User: Which surface of the target, an antibiotic biosynthesis monooxygenase from Gammaproteobacteria, does this nanobody cover?

Target sequence: MAIGMIARIKIQEGKNDEFEAVFKKLEAAVAENEDGCNFYSCHRTEDPNVYVVLEQYKDGDAMAAHGKSDHFRTFGREMGAFMDGRPDLEQLTSIS

Starting nanobody: EVQLVESGGGLVQAGGSLRLSCVASGITFDMPMNAWYRQPPGNERDWVATIYYFFPHYADSVKGRFTVSRDNAKNTLYLQMNSLEPEDTATYYCWDYLRNIWGQGTLVTVSS

The two are predicted to dock like this:
């Protein structure tokens, strides 16, 4: 069963352009390098300081590989400069 | 079968330092997230620090004084606590998000 993840990320006020630019690089790297990731997409919300990332992994090993990847470590560090606090995470199991 | 065991608590004078450890057994400490919480005497459990994959996050009350880290080779989560204040007195708990399990806690008492 696939593992879904909702990550809610609050950013520092006024850092939208910087955060989005780094996140687009991360999205591209995930698409290129993570065969086990079905989708990985960051979305704006009605709160301009809050983004939601929708993620799905084929299994737990794929999710672990995402977290250990060089691209996630690199771009995650860059976007961390624009974040305000810890991400809020919700893990899901697919029905199929 | 997965257990988290905290250690390193004790009595320390204000301004002092302690390093807490949380050892996982039964599995490798894993992503996406592990955290430290604390429960002051007679109060609710408060968030202290989180390590999200490799990225630390801190409550405002501990920023600059506490450092969270994880050593995968030792299967251990750490909390380095510097410049301790009496307000830091609490039982400190380790948390594993993936399995939603808690350790039993280690008491830190900071005297003035």
């Amino acid at each position: 069963m696939a593992i879904g993840m909702i990550a809610r990320i609050k950013i520092q006020e006024g850092k939208n352009d910087e955060f989005e630019a780094v996140f687009k690089k991360l999205e591209a790297a995930v698409a290129e390098n993570e065969d086990g990731c079905n989708f990985y997409s960051c979305h704006r919300t009605e709160d301009p300081n809050v983004y939601v990332v929708l993620e799905q992994y084929k299994d737990g090993d794929a999710m672990a590989a995402h977290g250990k990847s060089d691209h996630f470590r690199t771009f995650g560090r860059e976007m961390g400069a624009f974040m305000d606090g810890r991400p809020d995470l919700e893990q899901l199991t697919s029905i199929s | 079968e997965v257990q988290l065991v905290e250690s390193g608590g004790g009595l320390v004078q204000a301004g002092g330092s302690l390093r807490l450890s949380c050892v996982a057994s039964g599995i490798t400490f894993d992503m996406p997230m592990n955290a430290w919480y604390r429960q002051p005497p007679g109060n609710e459990r408060d968030w202290v620090a989180t390590i999200y994959y490799f990225f630390p996050h801190y409550a405002d009350s501990v920023k600059g004084r506490f450092t969270v880290s994880r050593d995968n080779a030792k299967n251990t989560l750490y909390l380095q606590m510097n410049s301790l204040e009496p307000e830091d007195t609490a039982t400190y708990y380790c948390w594993d998000y993936l399995r939603n399990i808690w350790g039993q806690g280690t008491l830190v008492t900071v005297s003035s």

Expert: The modelled site spans helices, strands and a loop. All structures and outcomes here come from computation, with nothing measured at the bench. Numbering is sequential along each chain, not by an antibody scheme, and every substitution is in the binder.

User: The first trial combines p.His57Phe in CDR2 with p.Tyr97Gln in CDR3. The start has no reliable pose, so their original contacts are unknown. Which design binds more strongly?

Expert: The variant is predicted to be far stronger and becomes the current lead. Phe57 lies against the target's Gly85, Arg86 and Pro87, while Gln97 grazes its Leu89. A nonpolar ring plausibly suits that loop, though either substitution could be responsible.

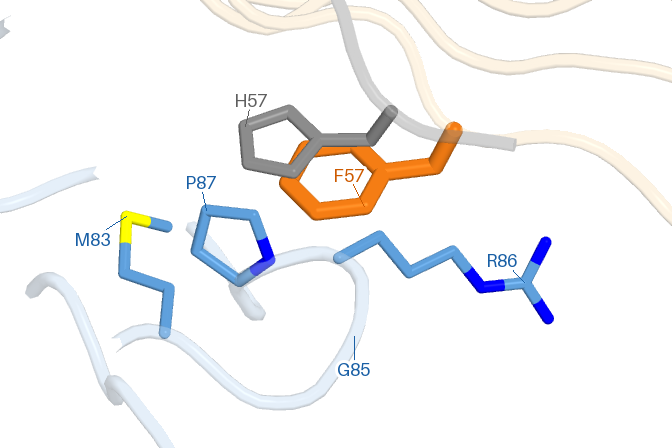
Close-up of p.His57Phe by target Gly85, Arg86 and Pro87, with the old side chain gray, the new one orange and target residues blue. Each close-up shows one of several predicted models, with close polar atoms joined by dashes; only those that persist from model to model count as bonds in the text.

User: Phe55 in CDR2 rests on the target's helical Gly76, Arg77 and Gly80. Does p.Phe55Leu make the binder less sticky?

Expert: No, it is predicted to be stickier and takes over as the current lead. Leu55 touches only target Gly80, but the binder's Phe57 now reaches target Met83. The smaller side chain may let its neighbor settle closer.

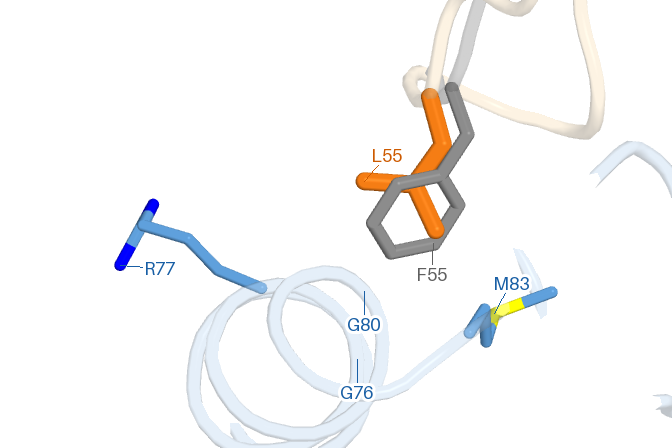
Position 55 in p.Phe55Leu, with target Gly76, Arg77, Gly80 and Met83.

User: In CDR3, Gln97 now hydrogen-bonds to the backbone of target Leu89, and Leu98 touches target Gln91. Does p.Gln97Trp with p.Leu98Asn bind less well?

Expert: It is predicted to bind about as well, so the current lead stays. Trp97 covers target Met5, Leu89, Glu90 and Gln91, and Asn98 hydrogen-bonds to Gln91. Losing the backbone bond and binder Met33's contact with target Pro87 may offset those gains.

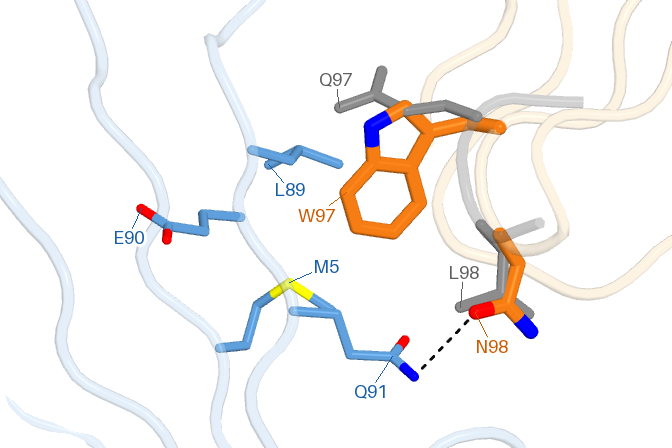
Substitutions p.Gln97Trp and p.Leu98Asn beside target Met5, Leu89, Glu90 and Gln91.

User: Thr50 in CDR2 meets target Arg86, and Leu55 meets target Gly80. Would p.Thr50Arg with p.Leu55Gln be a gain or a loss?

Expert: A large predicted loss, and the pair is dropped. No dependable pose emerges. Arg50 could crowd and repel the target's arginine, while Gln55 makes a nonpolar contact polar.

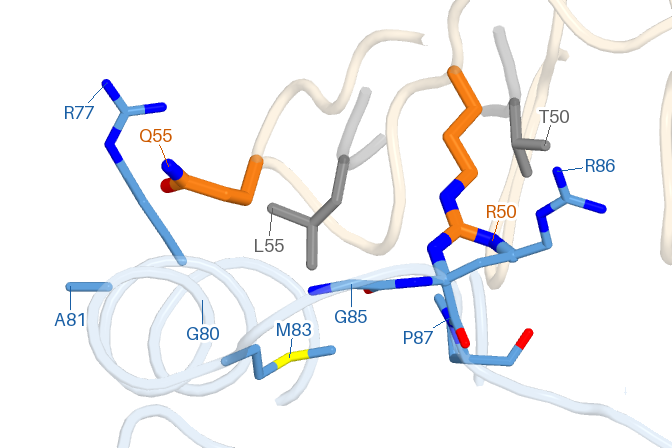
Substitutions p.Thr50Arg and p.Leu55Gln near target Gly80, Met83 and Arg86.

User: Tyr53 in CDR2 contacts target Gly67 and Phe72. Is p.Tyr53Glu, with p.Leu55Asp over target Gly80, expected to keep, gain or lose binding?

Expert: It is expected to lose heavily, leaving the current lead in place. The pose is again uncertain. Burying carboxylates against glycines and a phenyl ring probably costs hydration with little in return.

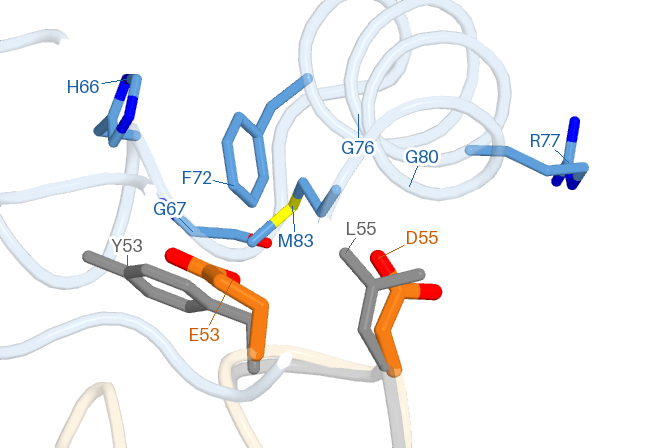
Substitutions p.Tyr53Glu and p.Leu55Asp laid onto the earlier pose, with target Gly67, Phe72 and Gly80.

User: Phe29 in CDR1 has no consistent target contact, and Leu55 still sits on target Gly80. Does p.Phe29Leu with p.Leu55Phe make the binder less effective?

Expert: Yes, predicted binding weakens, so neither is kept. Leu29 makes no lasting contact either. Phe55 regains target Gly76 and Arg77, and CDR3 adds contacts, but the binder's Phe57 loses target Met83. That mirrors the earlier result at position 55, although Leu29 may contribute.

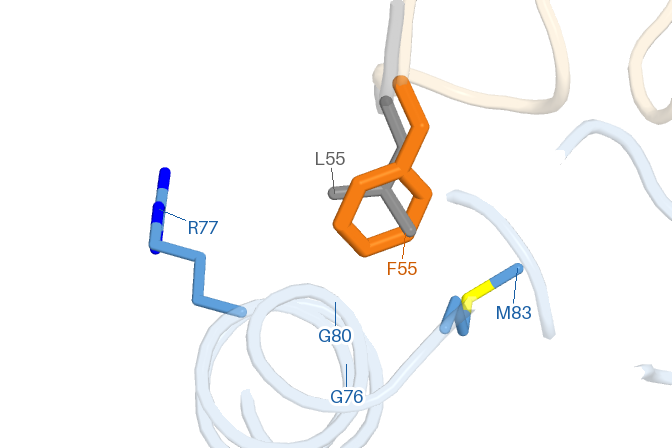
Position 55 in p.Leu55Phe, with target Gly76, Arg77, Gly80 and Met83.

User: Met31 in CDR1 touches target Lys68, while Phe54 in CDR2 spans target Phe72, Arg73, Gly76 and Arg77. How does p.Met31Leu with p.Phe54Lys rank against the current lead?

Expert: The current lead is far stronger in the prediction and stays. The pose shifts, Leu31 only brushes target Met63 and Ala64, and Lys54 finds no stable partner. Replacing a ring with a positive charge beside two arginines is a likely cause.

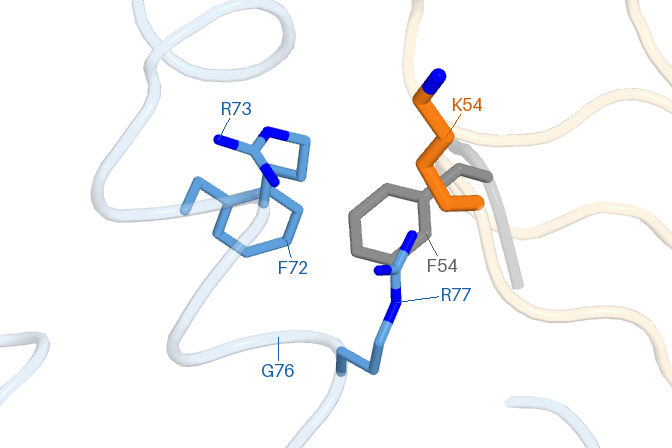
Substitution p.Phe54Lys facing target Phe72, Arg73, Gly76 and Arg77.

User: Asp30 in CDR1 makes no regular target contact, and Leu98 leans on target Gln91. Is a variant with p.Asp30Asn and p.Leu98Phe less sticky?

Expert: No, it is predicted to be stickier and becomes the current lead. Asn30 skims target Ala64. Phe98 reaches target Ile3, Met63 and Gln91, and its backbone hydrogen-bonds to Gln91. The binder's Pro32 gains target Met63, while Gln97 contacts target Leu89 and bonds to Gln91. The ring seems to fill a hydrophobic patch, though its effect is not isolated.

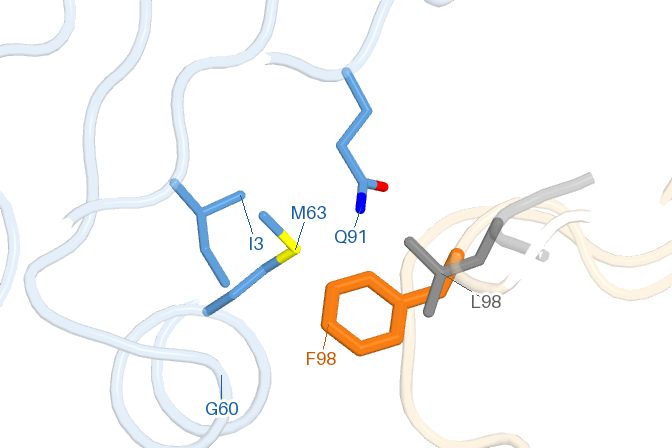
Substitution p.Leu98Phe among target Ile3, Gly60, Met63 and Gln91.

User: Phe54 and Leu55 lie along the target helix from Phe72 to Gly80. Does p.Phe54Asn with p.Leu55His bind less well?

Expert: Yes, much less well by prediction, and both are discarded. His55 keeps target Gly80, but Asn54 just grazes target Arg73 and Arg77. A small amide probably cannot cover the helix as a ring does.

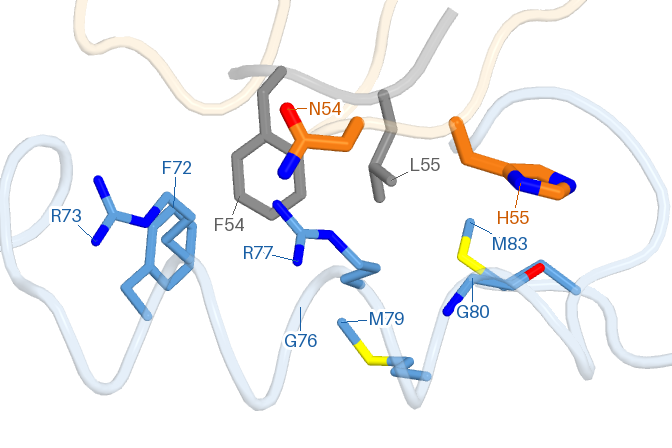
Substitutions p.Phe54Asn and p.Leu55His along target Phe72, Arg73, Arg77 and Gly80.

User: Leu55 contacts target Gly80, and Phe57 covers target Met83, Gly85, Arg86 and Pro87. Is p.Leu55Lys with p.Phe57Arg a gain or a loss?

Expert: A large computed loss, so the current lead holds. The variant has no trustworthy pose. Two positive charges presumably fit poorly on nonpolar surface flanked by the target's Arg77 and Arg86.

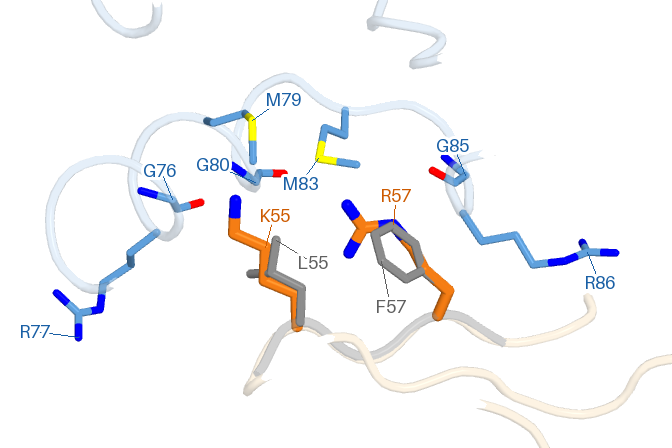
Substitutions p.Leu55Lys and p.Phe57Arg overlaid on the earlier pose, near target Arg77, Gly80, Met83 and Arg86.

User: Phe54 lies on target Phe72, Arg73, Gly76 and Arg77, and Phe98 on target Ile3, Met63 and Gln91. Should p.Phe54Ala with p.Phe98Leu keep, gain or lose binding?

Expert: It is predicted to lose a great deal and is set aside. Ala54 has no persistent contact, and Leu98 meets target Met5, Leu89 and Gln91. Both hydrogen bonds to Gln91 disappear, as does binder Pro32's contact with target Met63. Removing both rings probably loosens two parts of the interface at once.

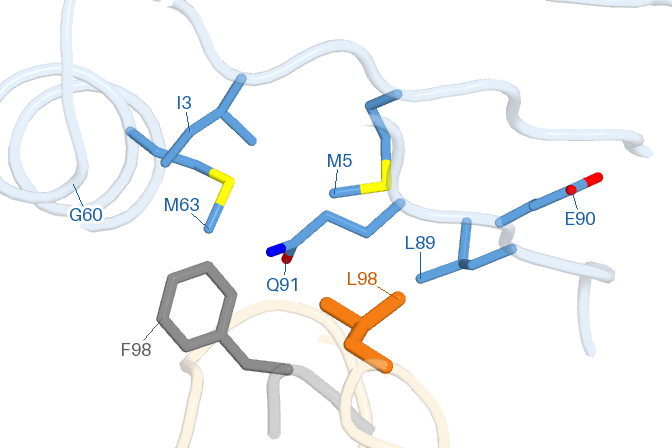
Substitution p.Phe98Leu with target Ile3, Met5, Met63, Leu89 and Gln91.

User: Asn30 lightly touches target Ala64, and Phe98 has those same partners. Is p.Asn30Asp with p.Phe98His less effective?

Expert: Yes, it is modelled as less effective and is not adopted. Asp30 still skims target Ala64. His98 keeps target Met63 and the backbone bond, and adds a bond to target Gln91, but loses Ile3. The binder's Gln97 also loses its bond. The smaller, polar ring may suit this patch less well.

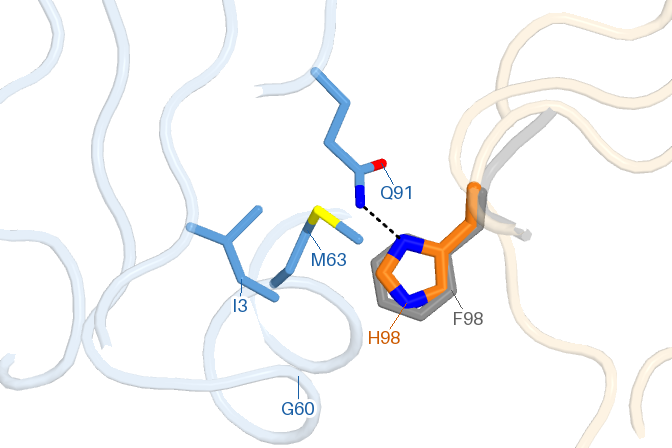
Substitution p.Phe98His beside target Ile3, Met63 and Gln91.

User: Phe57 covers the target loop at Met83, Gly85, Arg86 and Pro87. Which binds more strongly, p.Phe57Ile or the current lead?

Expert: The current lead, by a wide predicted margin, so it remains. Ile57 retains target Gly85 and Arg86 but misses Met83 and Pro87. This single substitution suggests that hydrophobicity is not enough, and that the loop needs the ring's reach and flat face.

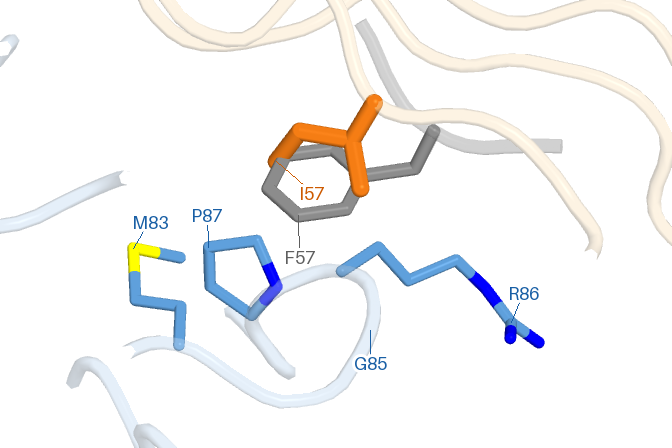
Substitution p.Phe57Ile against target Met83, Gly85, Arg86 and Pro87.

User: Met33 in CDR1 and Tyr52 in CDR2 both contact target Pro87 and Leu89. Does p.Met33Tyr with p.Tyr52Pro reduce stickiness?

Expert: Yes, sharply in the prediction, and neither carries forward. No convincing pose forms. Tyr33 may be too bulky, while Pro52 removes a ring and could distort CDR2.

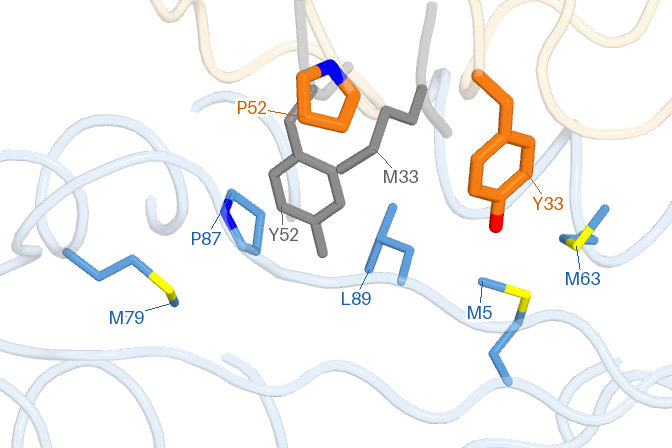
Substitutions p.Met33Tyr and p.Tyr52Pro near target Met5, Pro87 and Leu89.

User: In the current lead, Met31 only brushes target Met63 and Ala64. Does p.Met31Phe bind less well?

Expert: No, predicted binding is about equal, and the current lead is retained. Phe31 settles against target Ala64, Gly67 and Lys68. The extra contact brings no clear benefit, and the contacts alone do not explain why.

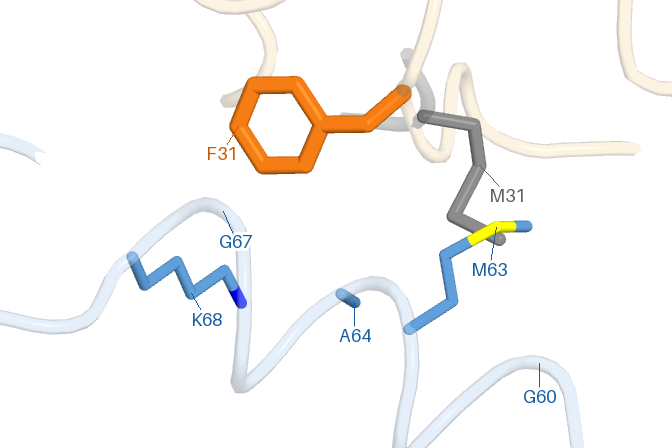
Substitution p.Met31Phe by target Ala64, Gly67 and Lys68.

User: Tyr53 sits on target His66, Gly67 and Phe72, and Phe98 on target Ile3, Met63 and Gln91. Would p.Tyr53Phe with p.Phe98Ile be a gain or a loss?

Expert: A large predicted loss, so the pair is rejected. Phe53 keeps all the tyrosine's partners, whereas Ile98 retains only target Gln91, without the backbone bond. The binder's Gln97 trades its bond to Gln91 for one to target Leu89's backbone. The contacts point toward position 98, but the missing hydroxyl may matter too.

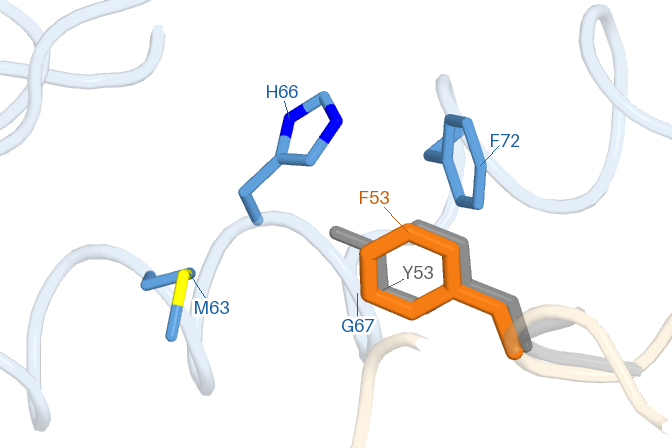
Substitution p.Tyr53Phe with target His66, Gly67 and Phe72.

User: With Asn30 skimming target Ala64 and Tyr53 on target His66, Gly67 and Phe72, is p.Asn30Gln with p.Tyr53Gly likely to keep, gain or lose binding?

Expert: It is predicted to lose binding, and the current lead stands. Gln30 brushes target Gly60, Asp61 and Ala64, and Gly53 scarcely meets Gly67 and Phe72. The binder's Phe54 leaves target Phe72, Gly76 and Arg77 for Lys68, while its Tyr52 picks up Phe72. Tyr53 may therefore help position its neighbors.

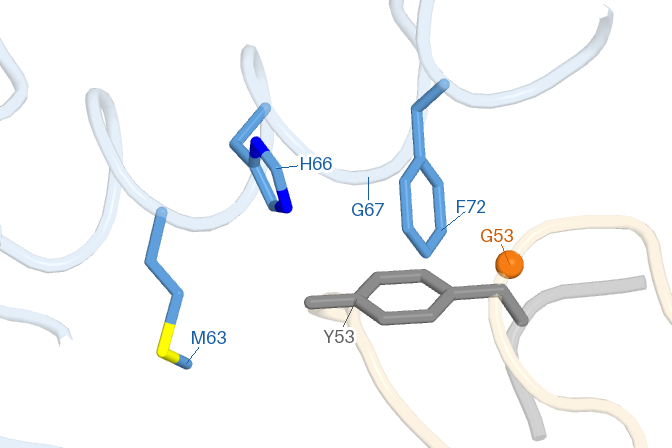
Substitution p.Tyr53Gly opposite target His66, Gly67 and Phe72.

User: Met33 touches target Pro87 and Leu89, and Phe57 spans the target loop from Met83 to Pro87. Does p.Met33Leu with p.Phe57Ser make binding less effective?

Expert: Yes, far less effective in the model, so both are dropped. Leu33 keeps only target Leu89, and Ser57 only Gly85 and Arg86. The binder's Tyr37 gains a hydrogen bond to target Arg86, while Gln97 loses its bond to target Gln91. As with isoleucine at 57, uncovering target Met83 and Pro87 probably hurts.

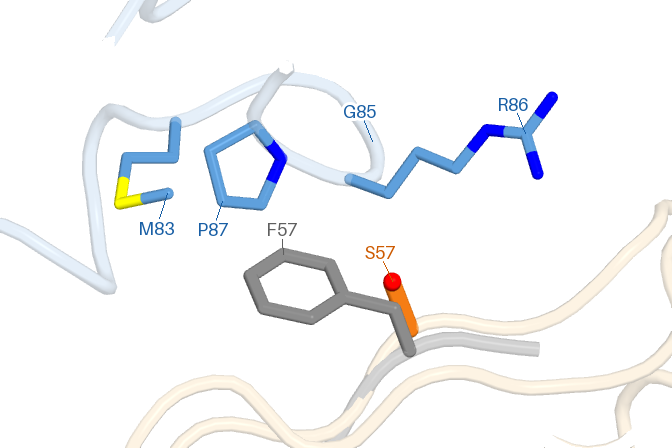
Substitution p.Phe57Ser by target Met83, Gly85, Arg86 and Pro87.

User: Asn30 grazes target Ala64, and Phe98 meets target Ile3, Met63 and Gln91. How does p.Asn30Ile with p.Phe98Ile rank against the current lead?

Expert: The current lead is predicted to bind more strongly and is kept. Ile30 just reaches target Met63, and Ile98 touches only Gln91. The binder's Pro32 loses target Met63, and Gln97 loses target Leu89 and its bond to Gln91. The ring at 98 again appears to support neighboring contacts. The drop is milder than when Ile98 accompanies Phe53, hinting that Tyr53's hydroxyl contributes.

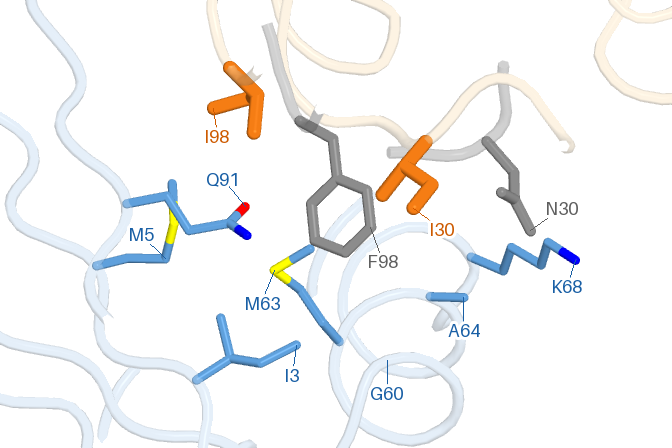
Substitutions p.Asn30Ile and p.Phe98Ile with target Ile3, Met63, Ala64 and Gln91.

User: Which design is best overall?

Expert: The one carrying p.Asp30Asn, p.Phe55Leu, p.His57Phe, p.Tyr97Gln and p.Leu98Phe. It has a confidently modelled interface and is predicted to bind far better than the start.

Final nanobody: EVQLVESGGGLVQAGGSLRLSCVASGITFNMPMNAWYRQPPGNERDWVATIYYFLPFYADSVKGRFTVSRDNAKNTLYLQMNSLEPEDTATYYCWDQFRNIWGQGTLVTVSS

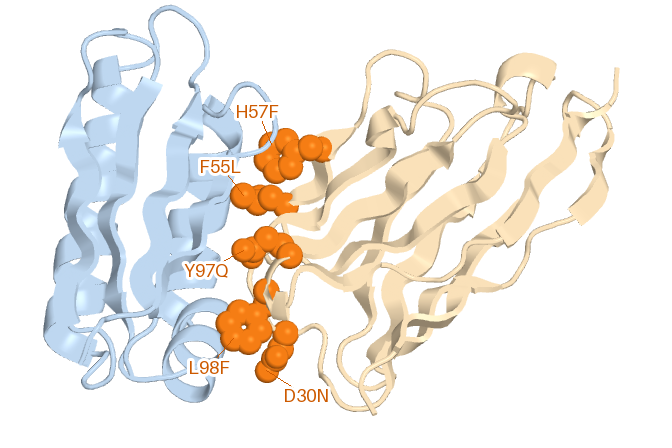
The final complex, with the target pale blue, the binder pale orange and side chains that differ from the start as orange spheres.

User: What does this target want from a binder?

Expert: The predictions favor aromatic rings at several binder positions: Phe57 over the target's Met83 to Pro87 loop, Tyr53 and Phe54 on its helical surface around Phe72, and Phe98 against its Ile3, Met63 and Gln91. At binder position 55, leucine is preferred to phenylalanine over target Gly80. The binder's Gln97 supplies a hydrogen bond to target Gln91, its Pro32, Met33 and Tyr52 gather around target Leu89, and its Thr50 and framework Trp47 meet target Arg86.

The predictions disfavor shrinking those rings or placing charges on the contacting face of CDR2, though most of that evidence comes from paired substitutions. Extra contact alone, as with Phe31, brings no clear predicted gain.